A glutamine on the first helix of this SnoaL-like protein from Actinomycetota offers a binder both a polar tip for hydrogen bonds and a short stem to lean on. Small hydrophobic residues follow it along the helix, and a stretch of strand lies alongside. The binder was a nanobody, numbered here sequentially rather than by an antibody scheme.

Target: MGDGNVGQEFLATQVQLLEAGDTAGLSQRYAEDAEFVRLDKVVRGRTGIKELFDAYLEQKPNIEQVEAVQITDDTVLYQAREQLDGREVWAVGTLVFVDGQVWRQSVAFIDR

Starting nanobody: EVQLVESGGGLVQAGGSLRLSCVASGIDISDNMIAWYRQPPGNERDWVATIFEEDTDEADSVKGRFTVSRDNAKNTLYLQMNSLEPEDTATYYCWDVNSKIWGQGTLVTVSS

Folding the sequences together gives this model.
């Protein structure tokens, strides 16, 4: 409940870590038992999440604009426009926090 | 082309107040997620406060003392800092999530 990573701080810092290519830093913001859920797969644990971010960065993502954010005490819903491997997509995701770390996250990438 | 320029830093005694400004040019920041970060001497940059649209959030260490705001007519982000403490001594930077541009920073020194 507010300890460590609040919703707006989390998103702003997440973009910074992605820009820096710091996937170790990204993974440490997740709970040890975190699950990252995409339409095509489910990734569990910090090691798998770091590898997911390594693969994501290979697609040369450019987060162009955060378009919407909704925040509760423990949940963030976001929508951002981005380029991914030269394609224009919306990234729409939800994060659920426990003890200041991401416990569950989902992301859908939708062609624009 | 895109620039963020911070100002308003200086030397202030503990318990005092300062108002920092971050003026944007080359982009319209009216709806952007824009954040203040600070880097204490010899330390990493830490998140301070973020604004997105009309919603704001501040780090626990500054909550109740610092307030972030935005003047859309002037394309300017503000950080009002009250009840300053020596541990608030840092270079303060603004950062725009969409453009991923940092300002050059403004130094705040709080003396006891």
């Amino acid at each position: 409940m507010g300890d460590g990573n609040v919703g707006q701080e989390f998103l702003a810092t997440q973009v910074q870590l992605l820009e820096a290519g710091d996937t170790a830093g990204l993974s440490q913001r997740y709970a040890e038992d975190a699950e990252f859920v995409r339409l095509d797969k489910v990734v569990r644990g910090r090691t798998g999440i770091k590898e997911l971010f390594d693969a994501y960065l290979e697609q040369k993502p450019n987060i162009e604009q955060v378009e919407a954010v909704q925040i509760t005490d423990d949940t963030v819903l976001y929508q951002a426009r981005e380029q991914l491997d030269g394609r224009e997509v919306w990234a729409v995701g939800t994060l659920v926090f426990v003890d200041g770390q991401v416990w569950r996250q989902s992301v859908a990438f939708i062609d624009r | 082309e895109v620039q963020l320029v911070e100002s308003g830093g200086g030397l202030v005694q503990a318990g005092g107040s300062l108002r920092l400004s971050c003026v944007a040019s080359g982009i319209d920041i009216s709806d952007n997620m824009i954040a203040w970060y600070r880097q204490p001497p010899g330390n990493e940059r830490d998140w301070v406060a973020t604004i997105f649209e009309e919603d704001t959030d501040e780090a626990d260490s500054v909550k109740g003392r610092f307030t972030v705001s935005r003047d859309n007519a002037k394309n300017t982000l503000y950080l009002q800092m009250n009840s300053l403490e020596p541990e608030d001594t840092a270079t303060y930077y603004c950062w725009d999530v969409n453009s991923k541009i940092w300002g050059q920073g403004t130094l705040v020194t709080v003396s006891s």

All structures and outcomes here were computed, and none was tested experimentally. At the start, the nanobody's CDR2 loop met that glutamine, target Q8, along with target V66 to V69. CDR3 spanned target A12 and V15 and the strand around I63. Each round changed the incumbent, the best design so far, and was compared with it.

## Round 1

F52Y/D57Q/N98Q was predicted to bind far worse. Binder F52 had rested on target V66, A68 and V69, N98 had hydrogen-bonded to the V66 backbone, and D57 had only grazed the target. The variant had no reliable placement, leaving the cause unclear.

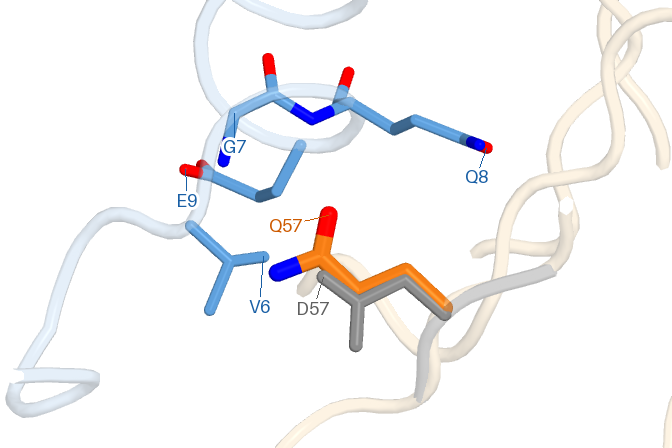
D57Q, overlaid on the earlier pose near target V6 to E9, with the old side chain gray, the new one orange and target residues blue. Each close-up shows one of several predicted models, with close polar atoms joined by dashes; the discussion ignores those that don't recur across predictions.

## Round 2

M33L/D55S left predicted binding about the same. The shorter, branched leucine kept target Q8 and L11 but no longer reached A12. Serine added a hydrogen bond to Q8, while binder W95 lost its packing on A12 and V15. Gains and losses may have cancelled, and the starting design stayed.

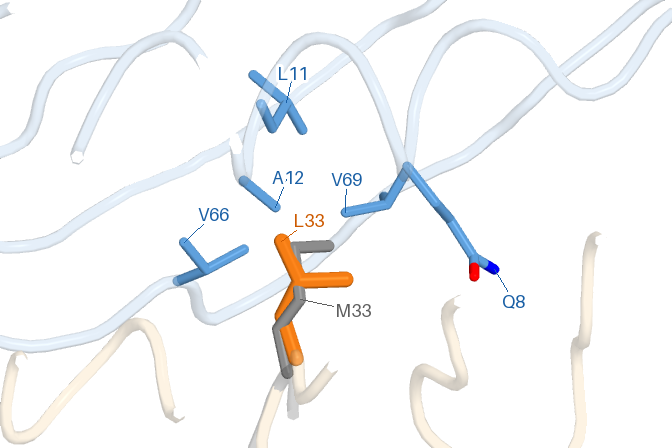
M33L beside target Q8, L11 and A12.

## Round 3

With T56N/V97I/K100N, predicted binding fell sharply. Binder V97 had covered target A12 and V15, and K100 had touched E19 and hydrogen-bonded to N62 and the I63 backbone. Asparagine may be too short for that reach, but there was no dependable pose to check.

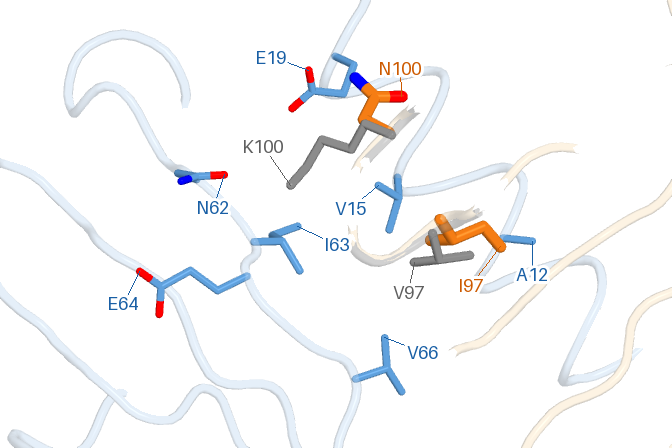
K100N and V97I, overlaid on the earlier pose near target V15, E19 and I63.

## Round 4

E53K/V97L was predicted to bind better and became the incumbent. The glutamate had sat near target E67, an acid beside an acid, whereas lysine hydrogen-bonded to that residue's backbone. Leucine, longer than valine, traded target A12 for V66 while keeping V15, so it bridged helix and strand. Either change could have helped. Nearby, binder N98 switched its hydrogen bond from target V66 to Q65.

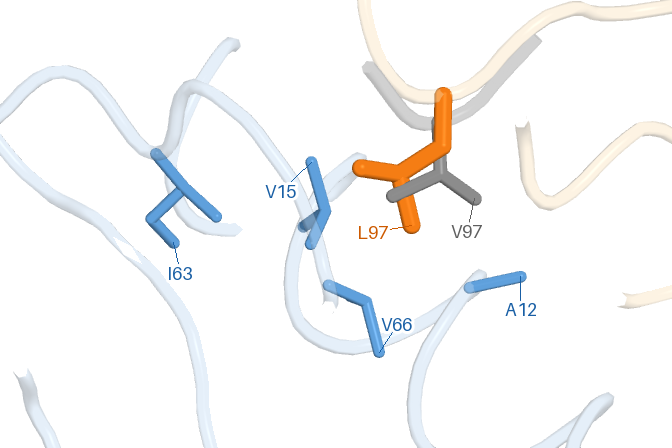
V97L among target A12, V15, I63 and V66.

## Round 5

D31G/M33L made no real difference to predicted binding and was not kept. Leucine leaned on target Q8 as methionine had. Binder positions 31 and 98 both lost their hydrogen bonds to target Q65, which suggests those bonds were worth little.

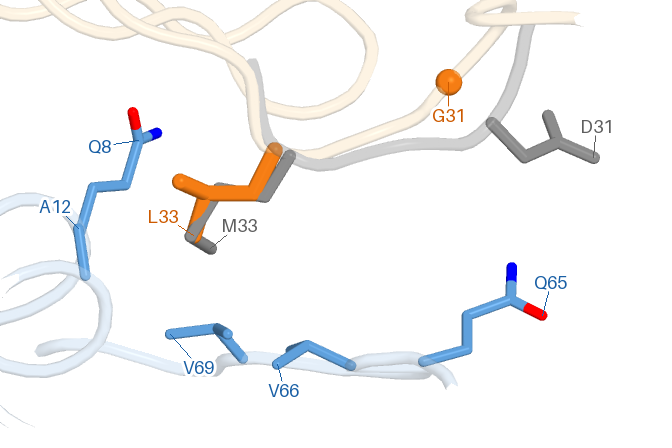
M33L and D31G near target Q8, Q65 and V66.

## Round 6

The prediction for F52Y/N98Q was much worse binding. Tyrosine moved from target V66, E67 and A68 toward Q8 and I71, and hydrogen-bonded to the V69 backbone. Binder Q98 paired backbone to backbone with target V66. Meanwhile the bonds from binder Y37 to target Q16 and from K53 to E67 disappeared. With gains as well as losses, the contacts do not explain so large a drop.

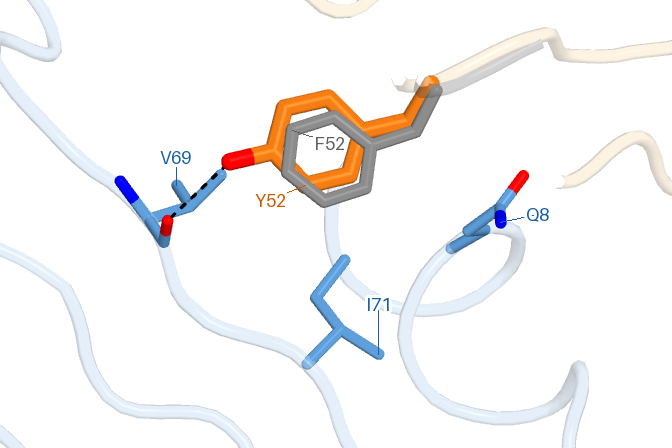
F52Y near target Q8, V69 and I71, with the old binder overlaid on the new pose.

## Round 7

N32H/D55S/N98Y was also expected to bind much worse. Of the replaced residues, only N98 had engaged the target closely, at Q65. A bulky ring may not fit against the strand there, though no trustworthy pose emerged to show it.

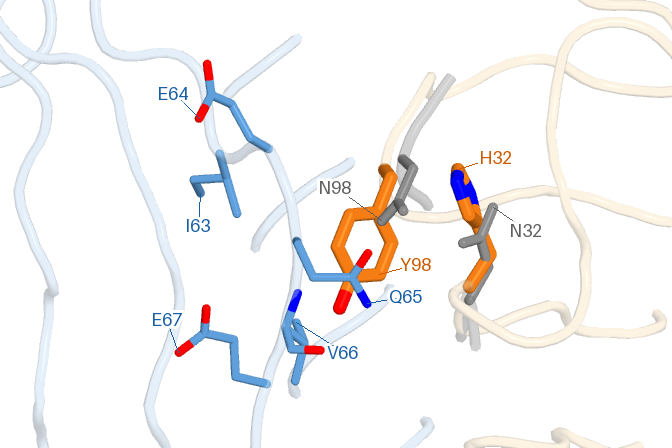
N98Y and N32H, overlaid on the earlier pose along target I63 to E67.

## Round 8

L97D/N98S/K100L weakened predicted binding greatly and could not be placed with confidence. Binder L97 had lain between target V15 and V66, where burying an aspartate's charge would probably be costly. The variant also gave up the side chains that bonded to target Q65 and the I63 backbone.

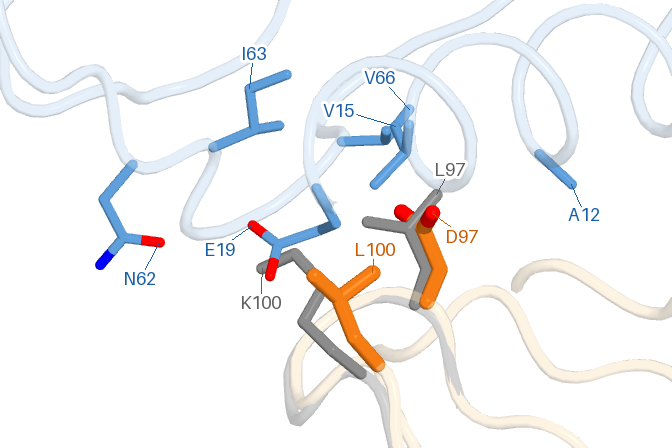
K100L and L97D, overlaid on the earlier pose near target V15, I63 and V66.

## Round 9

For F52D/D55A/D57S, modelled binding was far worse, with no settled pose. Binder D55 and D57 had been at the fringe of the contact, but F52 had covered target V66 to V69. Replacing its ring with a small acid, next to target E67, is the likeliest cause.

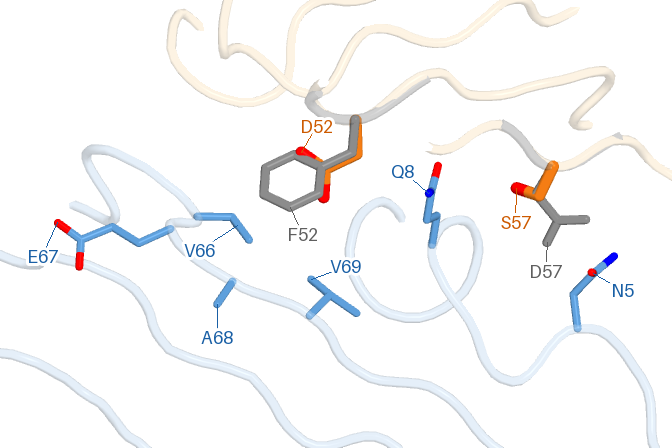
F52D and D57S, overlaid on the earlier pose near target Q8 and V66 to V69.

## Round 10

F52Q/D57G/K100P likewise brought a steep predicted decline and an uncertain pose. Glutamine lacks the flat hydrophobic face that F52 had offered the target strand. Proline removed the lysine's bond to target I63 and would constrain the CDR3 backbone. Either could have been enough.

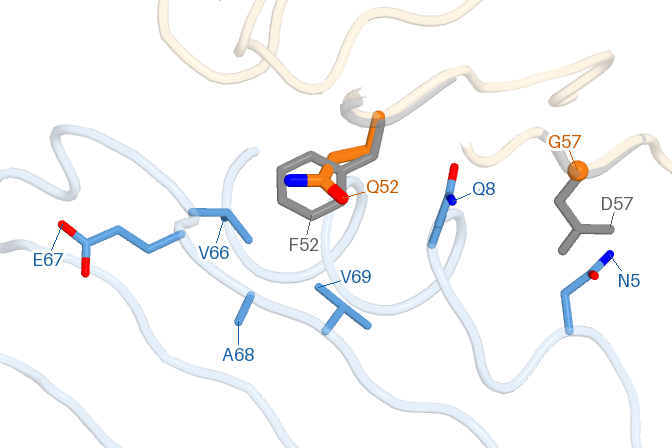
F52Q and D57G, overlaid on the earlier pose near target N5, Q8 and V69.

## Round 11

T50V/W95F/N98Q was predicted to bind far better and became the incumbent. Valine, threonine's nonpolar lookalike, added target A12 to its contact with Q8. Phenylalanine touched only V15, where tryptophan had spanned A12, V15 and Q16. The pose shifted, and binder Y37 settled onto target A12 and V15, perhaps using room left by the smaller ring.

Binder Q98 left target Q65 to pack on V66 and pair with its backbone. That pairing had also formed in round 6, so it was evidently not sufficient alone.

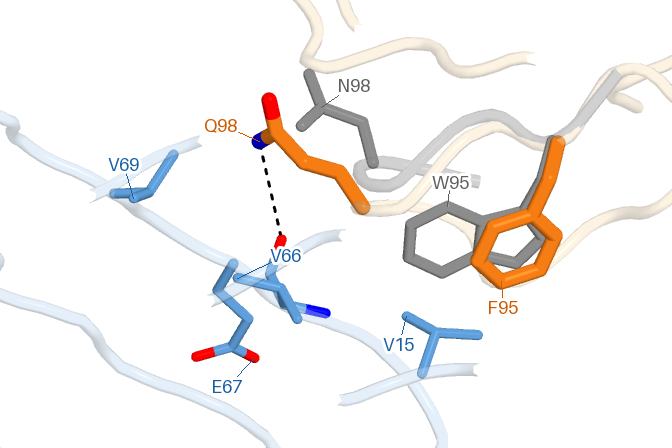
N98Q and W95F near target V15, V66 and V69, with the old binder overlaid on the new pose.

## Round 12

V50T/D55S was predicted to bind much worse. Threonine only brushed target Q8 and A12, where valine had packed, and serine's added hydrogen bond to Q8 did not compensate. D55S had been part of a neutral pair in round 2, so suspicion falls on the polar group at binder position 50, although the pose had since changed.

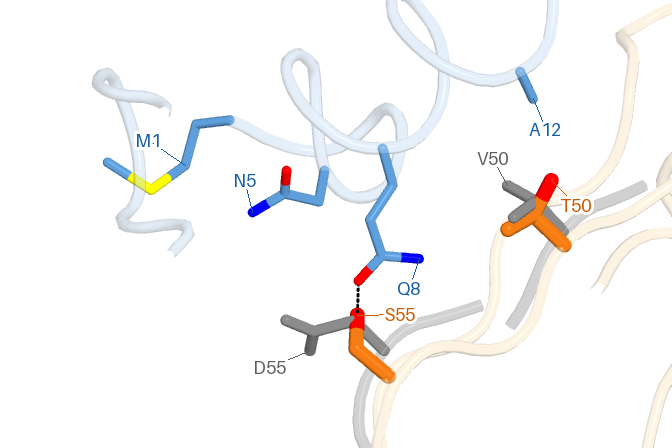
D55S and V50T near target N5, Q8 and A12.

## Round 13

A large predicted loss followed L97W/K100L. Tryptophan kept target L11 and V15 and traded A12 for V66, while leucine at binder position 100 added V66 to its I63 contact. The contacts give no clear reason. The big ring may have crowded the space between helix and strand, or the lysine's charge may have mattered.

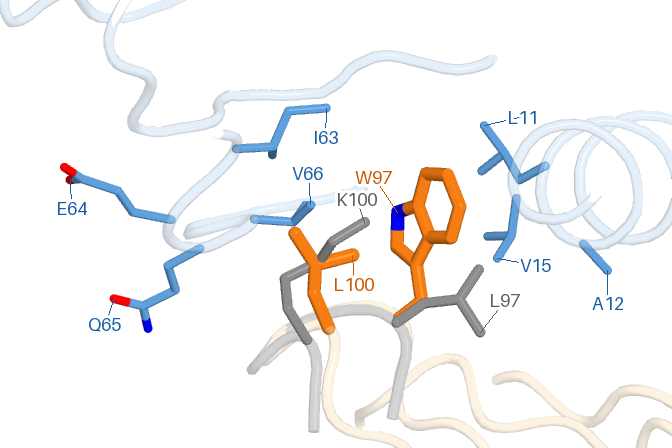
L97W and K100L near target L11, V15, I63 and V66.

## Round 14

Predicted binding held roughly steady with F52Y/T56S, and the incumbent stayed. Tyrosine preserved the packing on target V69 and I71 and bonded to the V69 backbone, while binder S56 made a backbone bond with target G4. New hydrogen bonds must repay the water they displace, which may explain the lack of gain. Tyrosine was tolerated here, so it cannot simply be blamed for rounds 1 and 6.

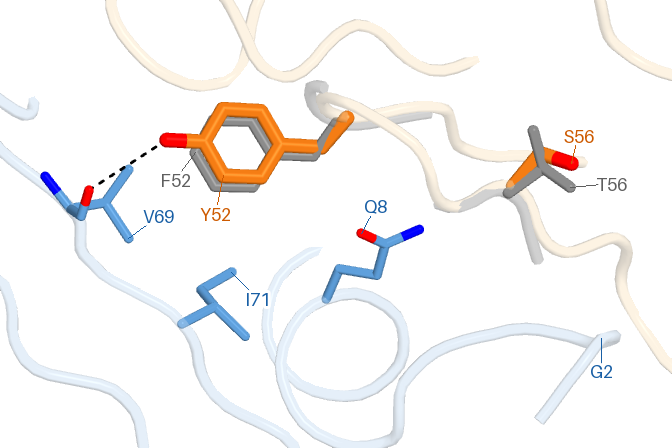
F52Y and T56S near target Q8, V69 and I71.

## Round 15

T56K/F95V/L97V was expected to bind far worse and found no convincing pose. Binder F95 had covered target V15, and L97 had covered L11, A12 and V15. Shrinking both probably left that hydrophobic patch underfilled, though the new lysine near target G4 and Q8 may have contributed.

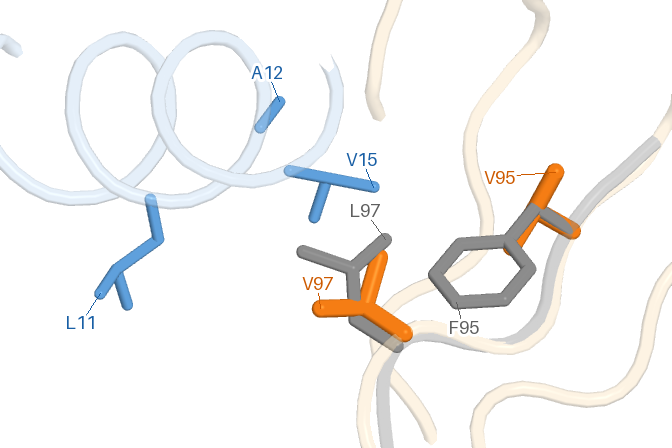
L97V and F95V, overlaid on the earlier pose near target L11, A12 and V15.

## Round 16

D55T/D57T improved predicted binding and was kept. Binder T55 retained the backbone bond to target Q8 and now packed against it too. T57 kept target G4, reached E9 and hydrogen-bonded to the N5 backbone. Removing negative charge near target D3 and E9 plausibly let CDR2 sit more comfortably. Binder framework residues D46 and W47 also gained bonds to target Q16 and T13, respectively.

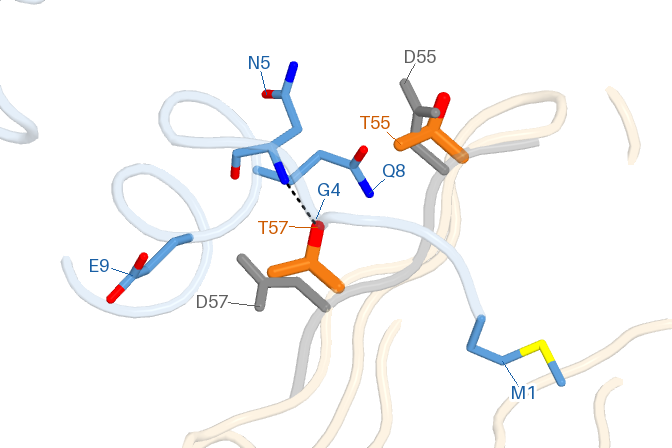
D57T and D55T near target G4, N5, Q8 and E9.

## What the target wants

The best design came from round 16 and carried T50V/E53K/D55T/D57T/W95F/V97L/N98Q. It was predicted to bind far better than the start, with a confidently modelled interface.

Final nanobody: EVQLVESGGGLVQAGGSLRLSCVASGIDISDNMIAWYRQPPGNERDWVAVIFKETTTEADSVKGRFTVSRDNAKNTLYLQMNSLEPEDTATYYCFDLQSKIWGQGTLVTVSS

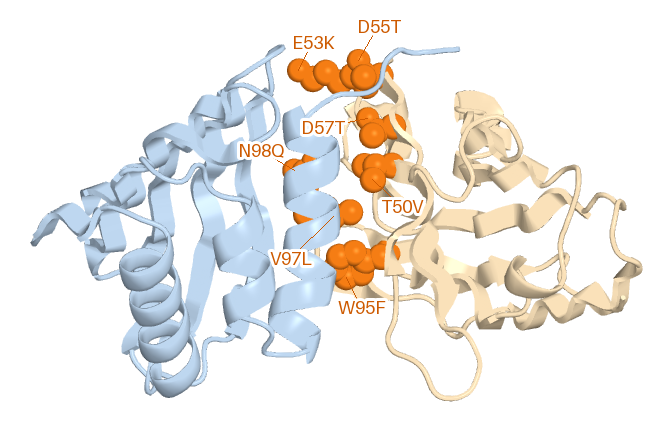
The final complex, with the target pale blue, the binder pale orange and side chains that differ from the start as orange spheres.

Changes always came in groups, so preferences at single positions are inferences. The predictions favor hydrophobic cover for target L11, A12 and V15, supplied by binder Y37, F95 and L97. Around target Q8 and E9, they favor nonpolar valine at binder position 50 and uncharged threonines at 55 and 57.

On the strand, they favor an aromatic ring at binder position 52 over target V69 and I71, with Q98 pairing with the V66 backbone. Lysine at 53 ended up bonding to target Q70, and every variant that replaced binder K100, beside target I63, was predicted to bind far worse. The framework contributed too, with binder W47 on the helix and R45 forming a salt bridge to target E19.

The predictions argue against acids facing the target's acidic residues, small or nonaromatic polar groups at binder position 52, charge or excess bulk at 97, and shrinking 95 and 97 together. They also give little reason to add hydrogen bonds at the expense of close packing.